# Refining an antibody Fv against an Rrf2 family transcriptional regulator

The target, an Rrf2 family transcriptional regulator from Tetragenococcus (possibly one domain of it): MMLFFFGKIIYGYYLSFKGEMVMRLKRSLEEAVYVLLILAKKEGDNPVKSYRISKQLGVSDSYLKKILRKLVLGGVVNSTSSKGGGFKLAKPIENIFMIDVYYAIEGKNSCVQLRNLAGQVFSSYDESKKVEDNMFGLFNESEQSFLNKLADYPLVKLMQ

The starting antibody Fv: VH: QVQLVQSGAEVKKPGASVKVSCKASGYTFTDNSINWVRQAPGQGLEWIGVIEPSDNYKWLDQKFKDRVTITVDKSTSTAYMELSSLRSEDTAVYYCARGKGYRGPLEYWGQGTLVTVSS VL: EIVLTQSPATLSLSPGERATLSCRASESVKHYFNNRFNWFQQKPGQPPKLLIHAASKLASGVPSRFSGSGSGTDFTLTISSLEPEDFAVYFCQQSNSASRTFGGGTKVEIK

This is the structural model for those sequences.
């Protein structure tokens, strides 16, 4: 079973509970969501300068640019011209889902990393393999359930 | 057993409105979405919109957003779709369908409600 | 809007034959590792019935003679050996965009 840390570091300490693995979300995930909502609320097609976004969020412009770069590489934001350019959504907000932001910030690599130690506990190869397969199956299904919830959540839902 | 039971057939004149109901049973109403789909006689399927009863989130296809209102009544586990300013090309069978969440497959369908718009 | 183009429009076959139905999307309906793509069967006077979801996964109670394949933009529904009850209209559908869209249908009719 996989536990989730929610939000800030304060919650992370408590939810790291059970000696089993938990997933910790980066602070920049929440900030990336707000960046996209800011871009969605702007009128017209005009790109938004990074310093306006960073000022509104109360973060440094250099830190915000790191978030924006990840969102550009993730295909959620487009940037225009290098110097003095701006940023806008790469697609309508209703076609941007929470998983798009999650993958842009957290990466696509699975958090399920098992050492496959069953052979040290069980004498038969078949028993060891069955235990390892069942454990991997449980953790993989739990991760997929988390990802599926994010994949079904359009960012536009936060604006209602 | 999951069941979606729709209101009966309706005959309307151009310019009128119609409200189709879809009563759900056999599951927790707030755990799934209700989608609306129509099919003109001899034609294909056209998606109208979705509502999530848990938080009343809704989204309509652009073609319908000015004429369709979708709502739910949680106390009766019933979804409603109202189409206003009816035209002859709105003559169709209107279906409700249950999806798992916003984007999930439409596994359970109502029996359909024929709406006929004639002058 | 994501347009789904089905081919052929009509497929005339006999019971026991293999049916192959195609659907092409105007842009990818794959969101990371998920194909947001479904197949439906519809018989006269009935609502659509879900056959395949996630491009290749059989819906509950659907016989194993039905299979789905493809990814991204190109999808195929296969009926390995047609039964009398399989003569119907088949629709593809995507749920990758905010609005779901359906293909125009393929009618599988008895030769």
């Amino acid at each position: 079973m996989m536990l989730f840390f929610f939000g800030k570091i304060i919650y992370g300490y408590y939810l790291s509970f059970k000696g089993e693995m938990v997933m910790r979300l980066k602070r920049s995930l929440e900030e990336a969501v707000y960046v996209l909502l800011i871009l969605a609320k702007k009128e017209g097609d005009n790109p938004v300068k990074s310093y306006r976004i960073s000022k509104q969020l109360g973060v440094s412009d250099s830190y915000l640019k790191k978030i924006l770069r990840k969102l550009v590489l993730g295909g959620v934001v487009n940037s225009t011209s290098s110097k003095g350019g701006g940023f806008k959504l790469a697609k309508p907000i209703e076609n941007i889902f929470m998983i798009d932001v999650y993958y842009a910030i957290e990466g696509k690599n699975s958090c399920v990393q098992l050492r496959n130690l069953a052979g040290q506990v069980f004498s038969s190869y078949d028993e060891s393999k069955k235990v390892e397969d069942n454990m991997f199956g449980l953790f993989n299904e739990s991760e997929q359930s988390f990802l599926n919830k994010l994949a079904d959540y359009p960012l536009v839902k936060l604006m209602q | 057993q999951v069941q979606l039971v729709q209101s009966g057939a309706e005959v309307k004149k151009p310019g009128a409105s119609v409200k189709v109901s879809c009563k759900a049973s056999g599951y927790t109403f707030t755990d799934n979405s209700i989608n609306w789909v129509r099919q003109a006689p001899g034609q294909g399927l056209e998606w109208i919109g979705v509502i999530e009863p848990s938080d009343n989130y809704k989204w309509l296809d652009q073609k319908f957003k000015d004429r369709v209102t979708i709502t739910v009544d949680k106390s009766t586990s019933t979804a409603y779709m109202e189409l206003s300013s009816l035209r002859s090309e709105d003559t169709a069978v209107y279906y409700c369908a249950r999806g798992k969440g916003y984007r999930g497959p439409l596994e359970y369908w109502g029996q359909g409600t024929l709406v006929t718009v004639s002058s | 809007e994501i347009v789904l183009t089905q081919s052929p429009a009509t497929l005339s076959l006999s019971p026991g034959e293999r049916a192959t139905l195609s659907c092409r999307a105007s842009e990818s309906v794959k969101h990371y590792f998920n194909n947001r793509f479904n197949w439906f069967q519809q018989k006269p006077g009935q609502p659509p019935k879900l056959l395949i979801h996630a491009a290749s996964k059989l819906a509950s109670g659907v016989p194993s003679r039905f299979s789905g394949s493809g990814s991204g933009t190109d999808f195929t529904l296969t009926i390995s050996s047609l039964e009398p009850e399989d003569f119907a209209v088949y629709f593809c559908q995507q749920s990758n965009s905010a609005s779901r869209t359906f293909g125009g249908g393929t009618k599988v009719e008895i030769k």

Heavy-chain residues carry the prefix H: and light-chain residues L:, while unprefixed residues belong to the target. Numbering runs sequentially along each chain and follows no antibody scheme. All structures and binding outcomes here are computer predictions, not laboratory measurements.

The site combines helical residues, including I99, D100, Y103, L147, A151, D152, V156 and K157, with loop residues such as E94, N95, F97, K108, P154 and Q160. At the start, CDR-H2 covers the stretch from P154 to Q160, CDR-H3 meets F97 and D152, CDR-L1 sits around D100, and CDR-L3 reaches E94 and N95. Each round modifies the best design so far, called the incumbent.

## Round 1: D to Y at H:55, F to Y at L:33

Set against the incumbent, the variant with D to Y at position H:55 and F to Y at position L:33 is predicted to be a much weaker binder. H:D55 forms a salt bridge with K157, which neutral tyrosine cannot replace, while L:F33 only grazes Y103. The variant cannot be placed reliably on the target, so its contacts are unknown. Losing the charge pair is a plausible cause, but the changes are not tested separately. Both are dropped.

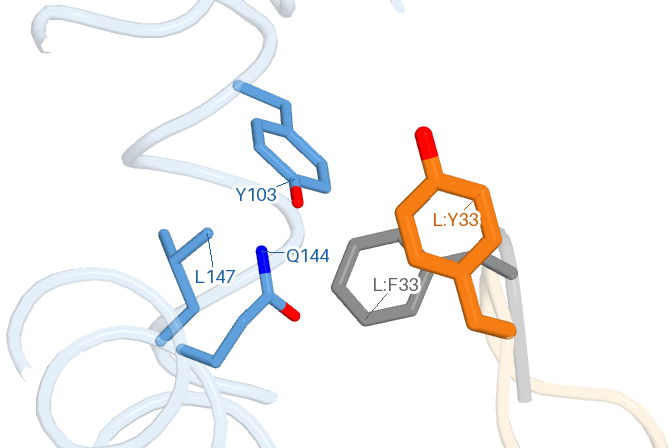
F to Y at L:33 near Y103, Q144 and L147, with the old side chain gray, the new one orange and target residues blue. Here and below, any dashes link polar atoms that lie close in one sampled model; only those that persist from model to model count as bonds in the text.

## Round 2: Y to E at H:57, Y to L at L:32, F to Y at L:33

With Y to E at position H:57, Y to L at position L:32 and F to Y at position L:33, predicted affinity falls sharply. H:Y57 lies against P154, V156, K157 and Q160, a partly nonpolar surface that probably suits a ring better than a carboxylate. L:Y32 contacts I99, D100, Y103 and K108 and hydrogen-bonds to D100, which a leucine side chain cannot do. No dependable complex emerges to show which loss matters more, and the incumbent stays.

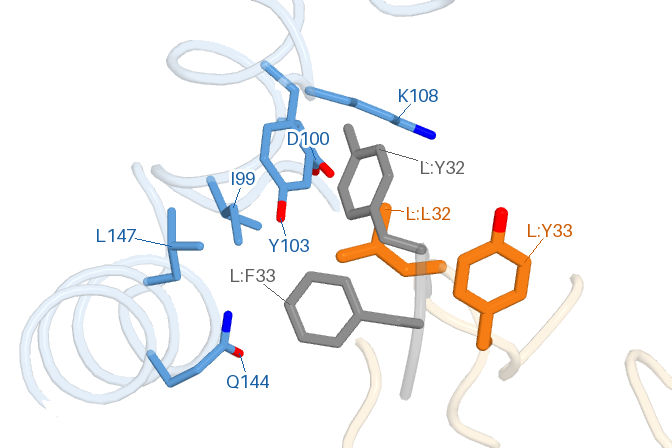
Y to L at L:32 and F to Y at L:33, with I99, D100, Y103 and K108.

## Round 3: Y to D at H:102, Y to H at L:32, F to Y at L:33

The variant with Y to D at position H:102, Y to H at position L:32 and F to Y at position L:33 is probably about as good a binder as the incumbent. L:H32, still a polar ring, hydrogen-bonds to D100 and K108 and rests against Y103. L:Y33 also reaches K108.

H:D102 keeps tyrosine's contact with P154 but loses F97 and the backbone hydrogen bond to D152. H:R103 trades its bonds to A151 and D152 for bonds to the E94 backbone and N95, and L:R36 meets F97. Gains and losses appear to cancel, and nothing is carried forward.

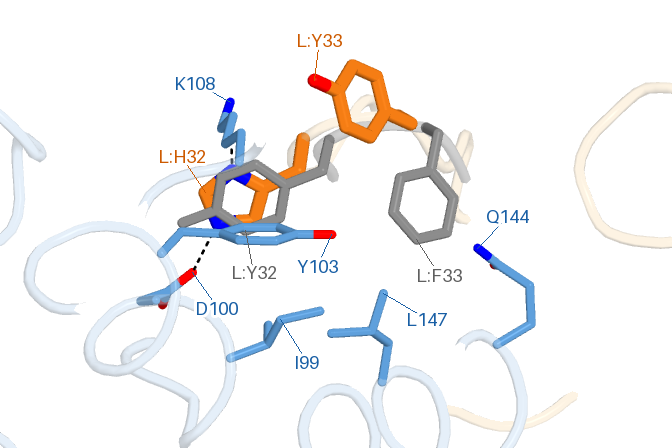
Y to H at L:32 and F to Y at L:33, with D100, Y103 and K108.

## Round 4: W to Q at H:59

Changing W to Q at position H:59 is expected to leave the antibody a far weaker binder. The tryptophan spans E94 and V156, linking two segments of the target with one broad ring system. Glutamine is smaller and more polar, and the variant finds no convincing binding position. This lone change suggests that the ring is an anchor, and H:W59 is retained.

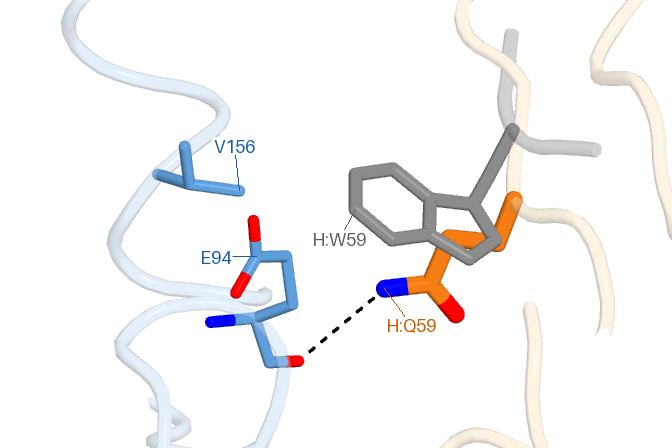
W to Q at H:59, with E94 and V156.

## Round 5: Y to F at H:57

With Y to F at position H:57, modelled engagement of the target strengthens. Phenylalanine touches P154, V156, K157 and Q160 just as tyrosine does, so the contacts do not explain the gain. One possibility is that the hydroxyl, which makes no hydrogen bond to the target, is costly to shield from water. The variant becomes the incumbent.

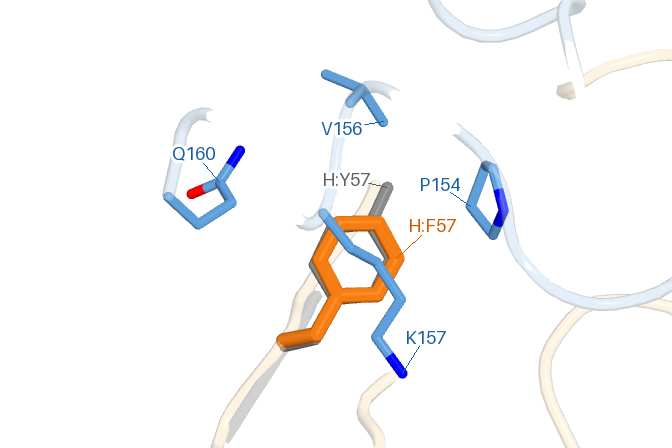
Y to F at H:57, with P154, V156, K157 and Q160.

## Round 6: F to L at H:57, G to Y at H:101, Y to R at H:102

For F to L at position H:57, G to Y at position H:101 and Y to R at position H:102, the forecast is much worse binding. Leucine removes the flat ring beside P154 and V156. Tyrosine adds bulk where glycine only brushes D152, and arginine puts a charge where H:Y102 meets the nonpolar F97 and P154. Any of these could contribute, and the modelled complex is too uncertain to decide. All are discarded.

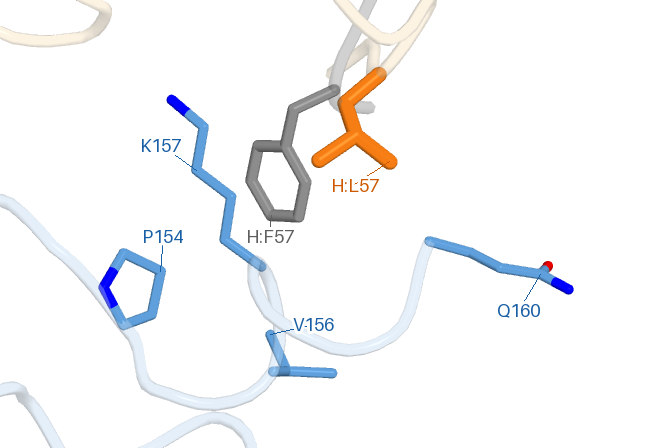
F to L at H:57, with P154, V156, K157 and Q160.

## Round 7: H to S at L:31, Y to V at L:32

The variant with H to S at position L:31 and Y to V at position L:32 is predicted to bind more weakly than the incumbent. Both original residues hydrogen-bond to D100, and neither replacement does. L:S31 also loses F97 and merely skims I99 and A151, while L:V32 keeps I99 and Y103 but not K108. New contacts from L:F33 to L147 and from H:R103 to D152 apparently cannot make up for releasing D100. The incumbent stands.

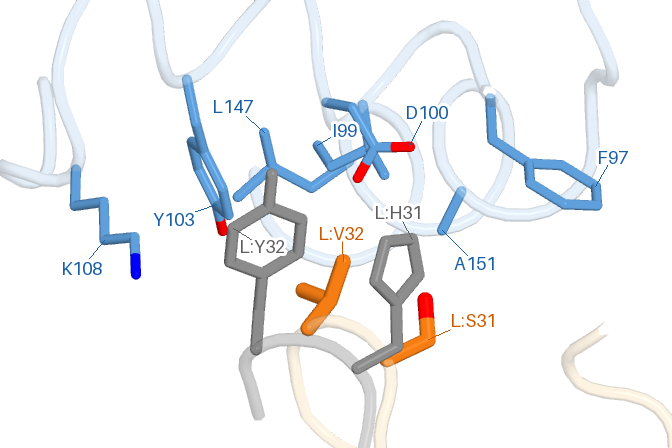
H to S at L:31 and Y to V at L:32, with F97, I99, D100, Y103 and K108.

## Round 8: F to W at L:33

With F to W at position L:33, computed affinity rises. In the incumbent, phenylalanine rests against I99 and Y103. Tryptophan keeps both and extends to Q144 and L147. The larger ring probably buries more of this mostly nonpolar helical surface, and the change is adopted.

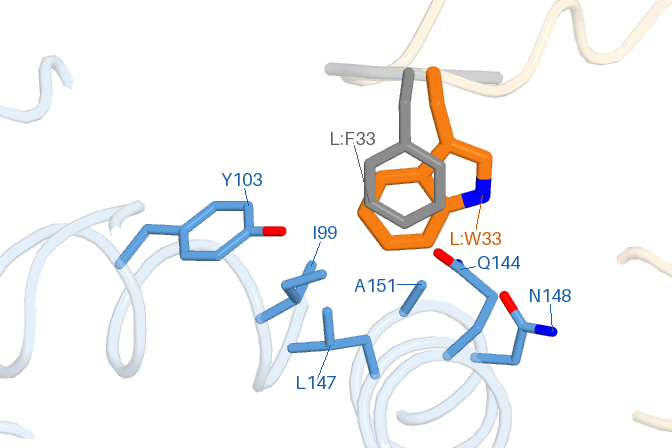
F to W at L:33, with I99, Y103, Q144 and L147.

## Round 9: G to K at H:101, Y to D at L:32

Compared with the incumbent, the variant with G to K at position H:101 and Y to D at position L:32 is probably a far weaker binder. H:K101, like glycine, makes only glancing contact with D152. L:D32 still touches I99 and Y103 but loses K108 and the hydrogen bond to D100. It also brings a negative charge into the neighborhood of that acidic residue, making it the likelier cause. Neither change is kept.

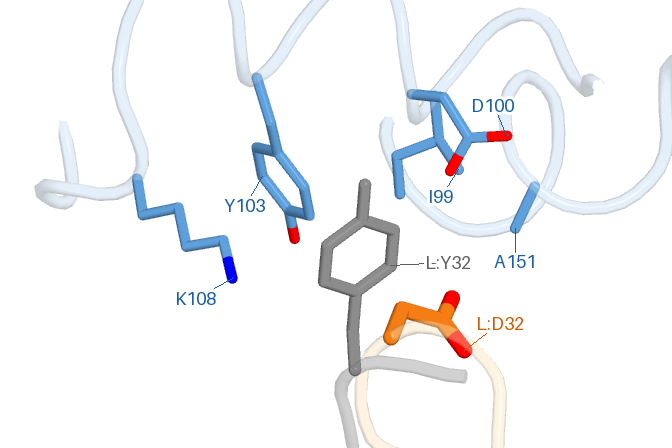
Y to D at L:32, with I99, D100, Y103 and K108.

## Round 10: R to Y at L:36, N to V at L:96

Introducing R to Y at position L:36 and N to V at position L:96 is expected to make the antibody a stronger binder. Both sit at the rim of the interface. L:R36 grazes A151 and D152, whereas L:Y36 grazes only A151, and L:V96 touches F97 as lightly as asparagine does. These faint contacts do not account for the improvement. The pair is carried forward, with neither credited alone.

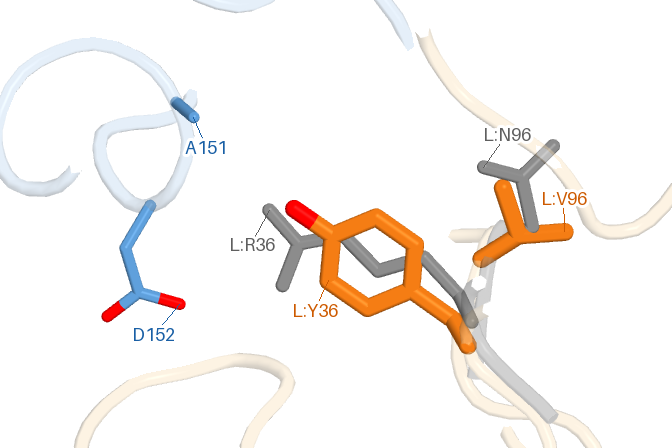
R to Y at L:36 and N to V at L:96, with A151 and D152.

## Round 11: G to K at H:101

With G to K at position H:101, predicted engagement stays about the same. Lysine makes fuller contact with D152 than glycine does, but forms no salt bridge. Meanwhile H:F57 loses P154, and H:Y102 loses its backbone bond to D152. The change is not adopted. Its neutrality here supports the inference that L:D32 causes the drop in round 9, although the background differs.

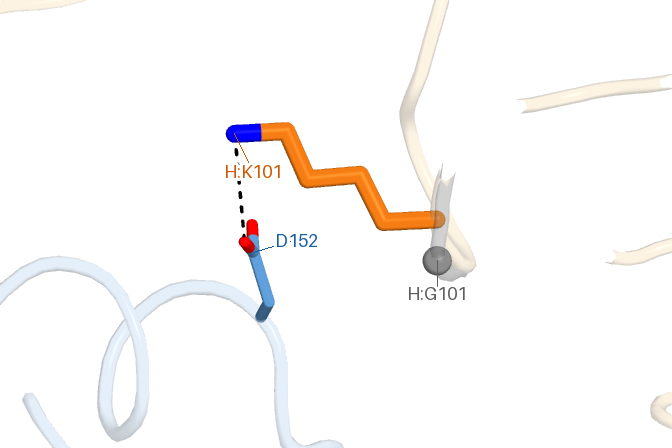
G to K at H:101, with D152.

## Round 12: E to L at H:52, G to K at H:101, S to I at L:97

For E to L at position H:52, G to K at position H:101 and S to I at position L:97, the prediction is better binding. H:E52 forms a salt bridge with K157 but also sits near the like-charged D152. Leucine gives up both the attraction and the repulsion and lies against K157, which still pairs with H:D55. L:I97 turns serine's light touch on N95 into closer packing, while H:K101 only brushes D152.

Since the lysine is neutral alone, the gain probably involves the leucine, the isoleucine or both. All three changes enter the incumbent.

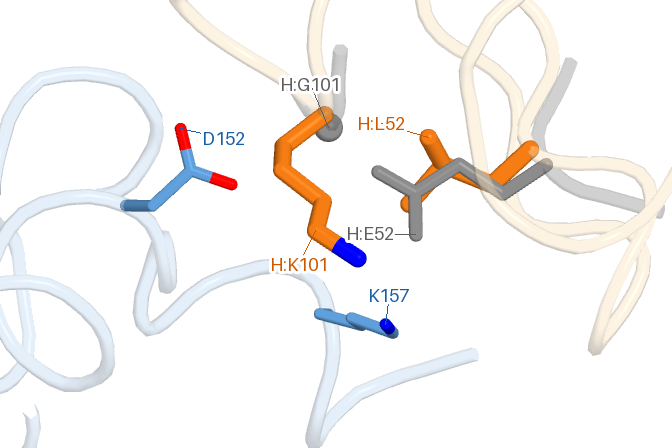
E to L at H:52 and G to K at H:101, with D152 and K157.

## Round 13: N to K at L:34, K to T at L:57, A to T at L:98

The variant with N to K at position L:34, K to T at position L:57 and A to T at position L:98 is modelled as roughly equivalent to the incumbent. The first two positions make no lasting target contact before or after. L:T98 keeps alanine's contact with E94 and its backbone bond to N95, and adds a hydrogen bond to the E94 backbone. Elsewhere, H:F57 loses P154. The extra bond brings no evident net benefit, and the incumbent remains.

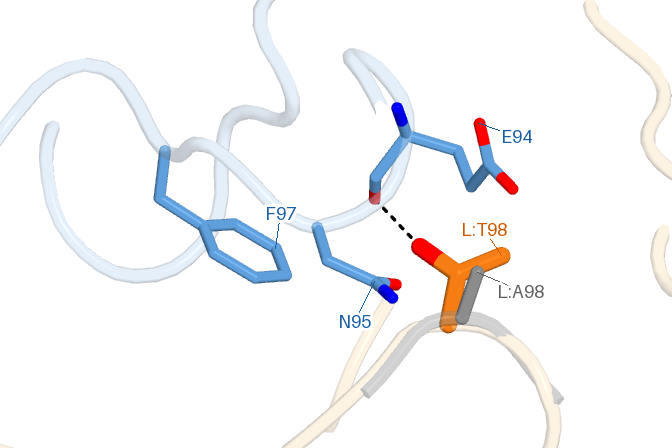
A to T at L:98, with E94, N95 and F97.

## Round 14: F to L at L:37, A to T at L:98

With F to L at position L:37 and A to T at position L:98, predicted affinity decreases. L:T98 again bonds to the E94 backbone, but now loses the packing against E94 and the bond to N95. H:Y102 shifts from F97 toward D152 and K157. Position L:37 has no persistent target contact with either residue, yet threonine preserves alanine's contacts in round 13, so L:F37 may support the binding loops from behind. Both changes are rejected.

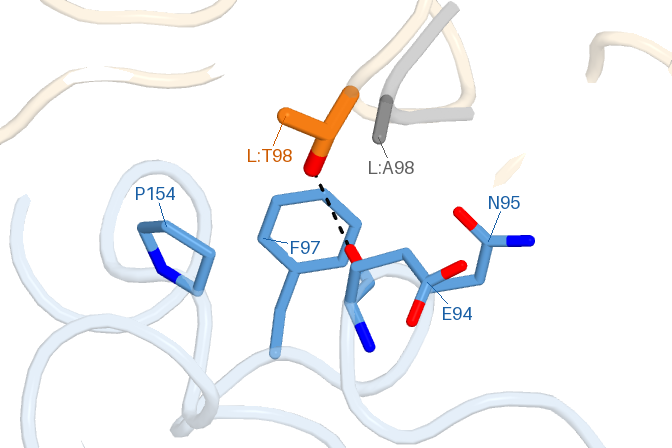
A to T at L:98, with E94, N95, F97 and P154.

## The resulting design

The best design comes from round 12 and is predicted to bind far better than the start, with a confidently modelled interface. It carries H:L52, H:F57, H:K101, L:W33, L:Y36, L:V96 and L:I97.

Its sequence: VH: QVQLVQSGAEVKKPGASVKVSCKASGYTFTDNSINWVRQAPGQGLEWIGVILPSDNFKWLDQKFKDRVTITVDKSTSTAYMELSSLRSEDTAVYYCARGKKYRGPLEYWGQGTLVTVSS VL: EIVLTQSPATLSLSPGERATLSCRASESVKHYWNNYFNWFQQKPGQPPKLLIHAASKLASGVPSRFSGSGSGTDFTLTISSLEPEDFAVYFCQQSVIASRTFGGGTKVEIK

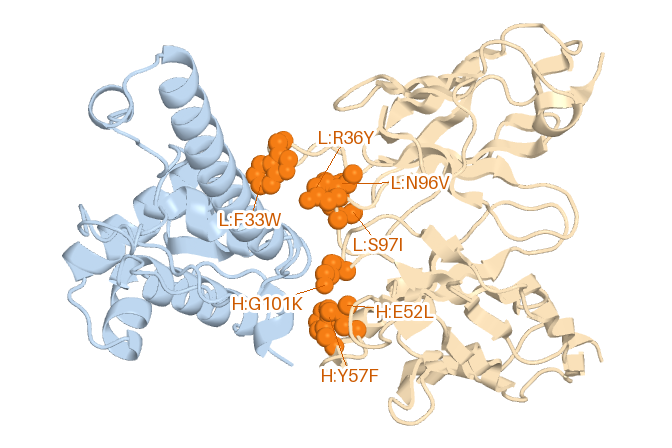
The final complex, with the target pale blue, the binder pale orange and side chains that differ from the start as orange spheres.

## What this target wants from a binder

The predictions favor aromatic rings over the target's nonpolar patches: tryptophan at H:59 across E94 and V156, phenylalanine at H:57 beside P154 and V156, and tryptophan at L:33 reaching from I99 and Y103 to L147.

They also favor keeping polar partners in place. D100 is served by L:H31 and a hydrogen-bonding ring at L:32, either tyrosine or, in one combination, histidine. K157 pairs with H:D55, D152 bonds to the backbones of H:Y102 and H:R103, and N95 bonds to the backbone of L:A98. Less polar residues at H:52, L:36, L:96 and L:97 accompany predicted gains, though only in combinations.

The clearest thing to avoid is trading the H:59 ring for a smaller polar side chain. Changes made in groups also argue against an acidic or aliphatic residue at L:32 or H:57, removing the charge at H:55, and shrinking L:F37.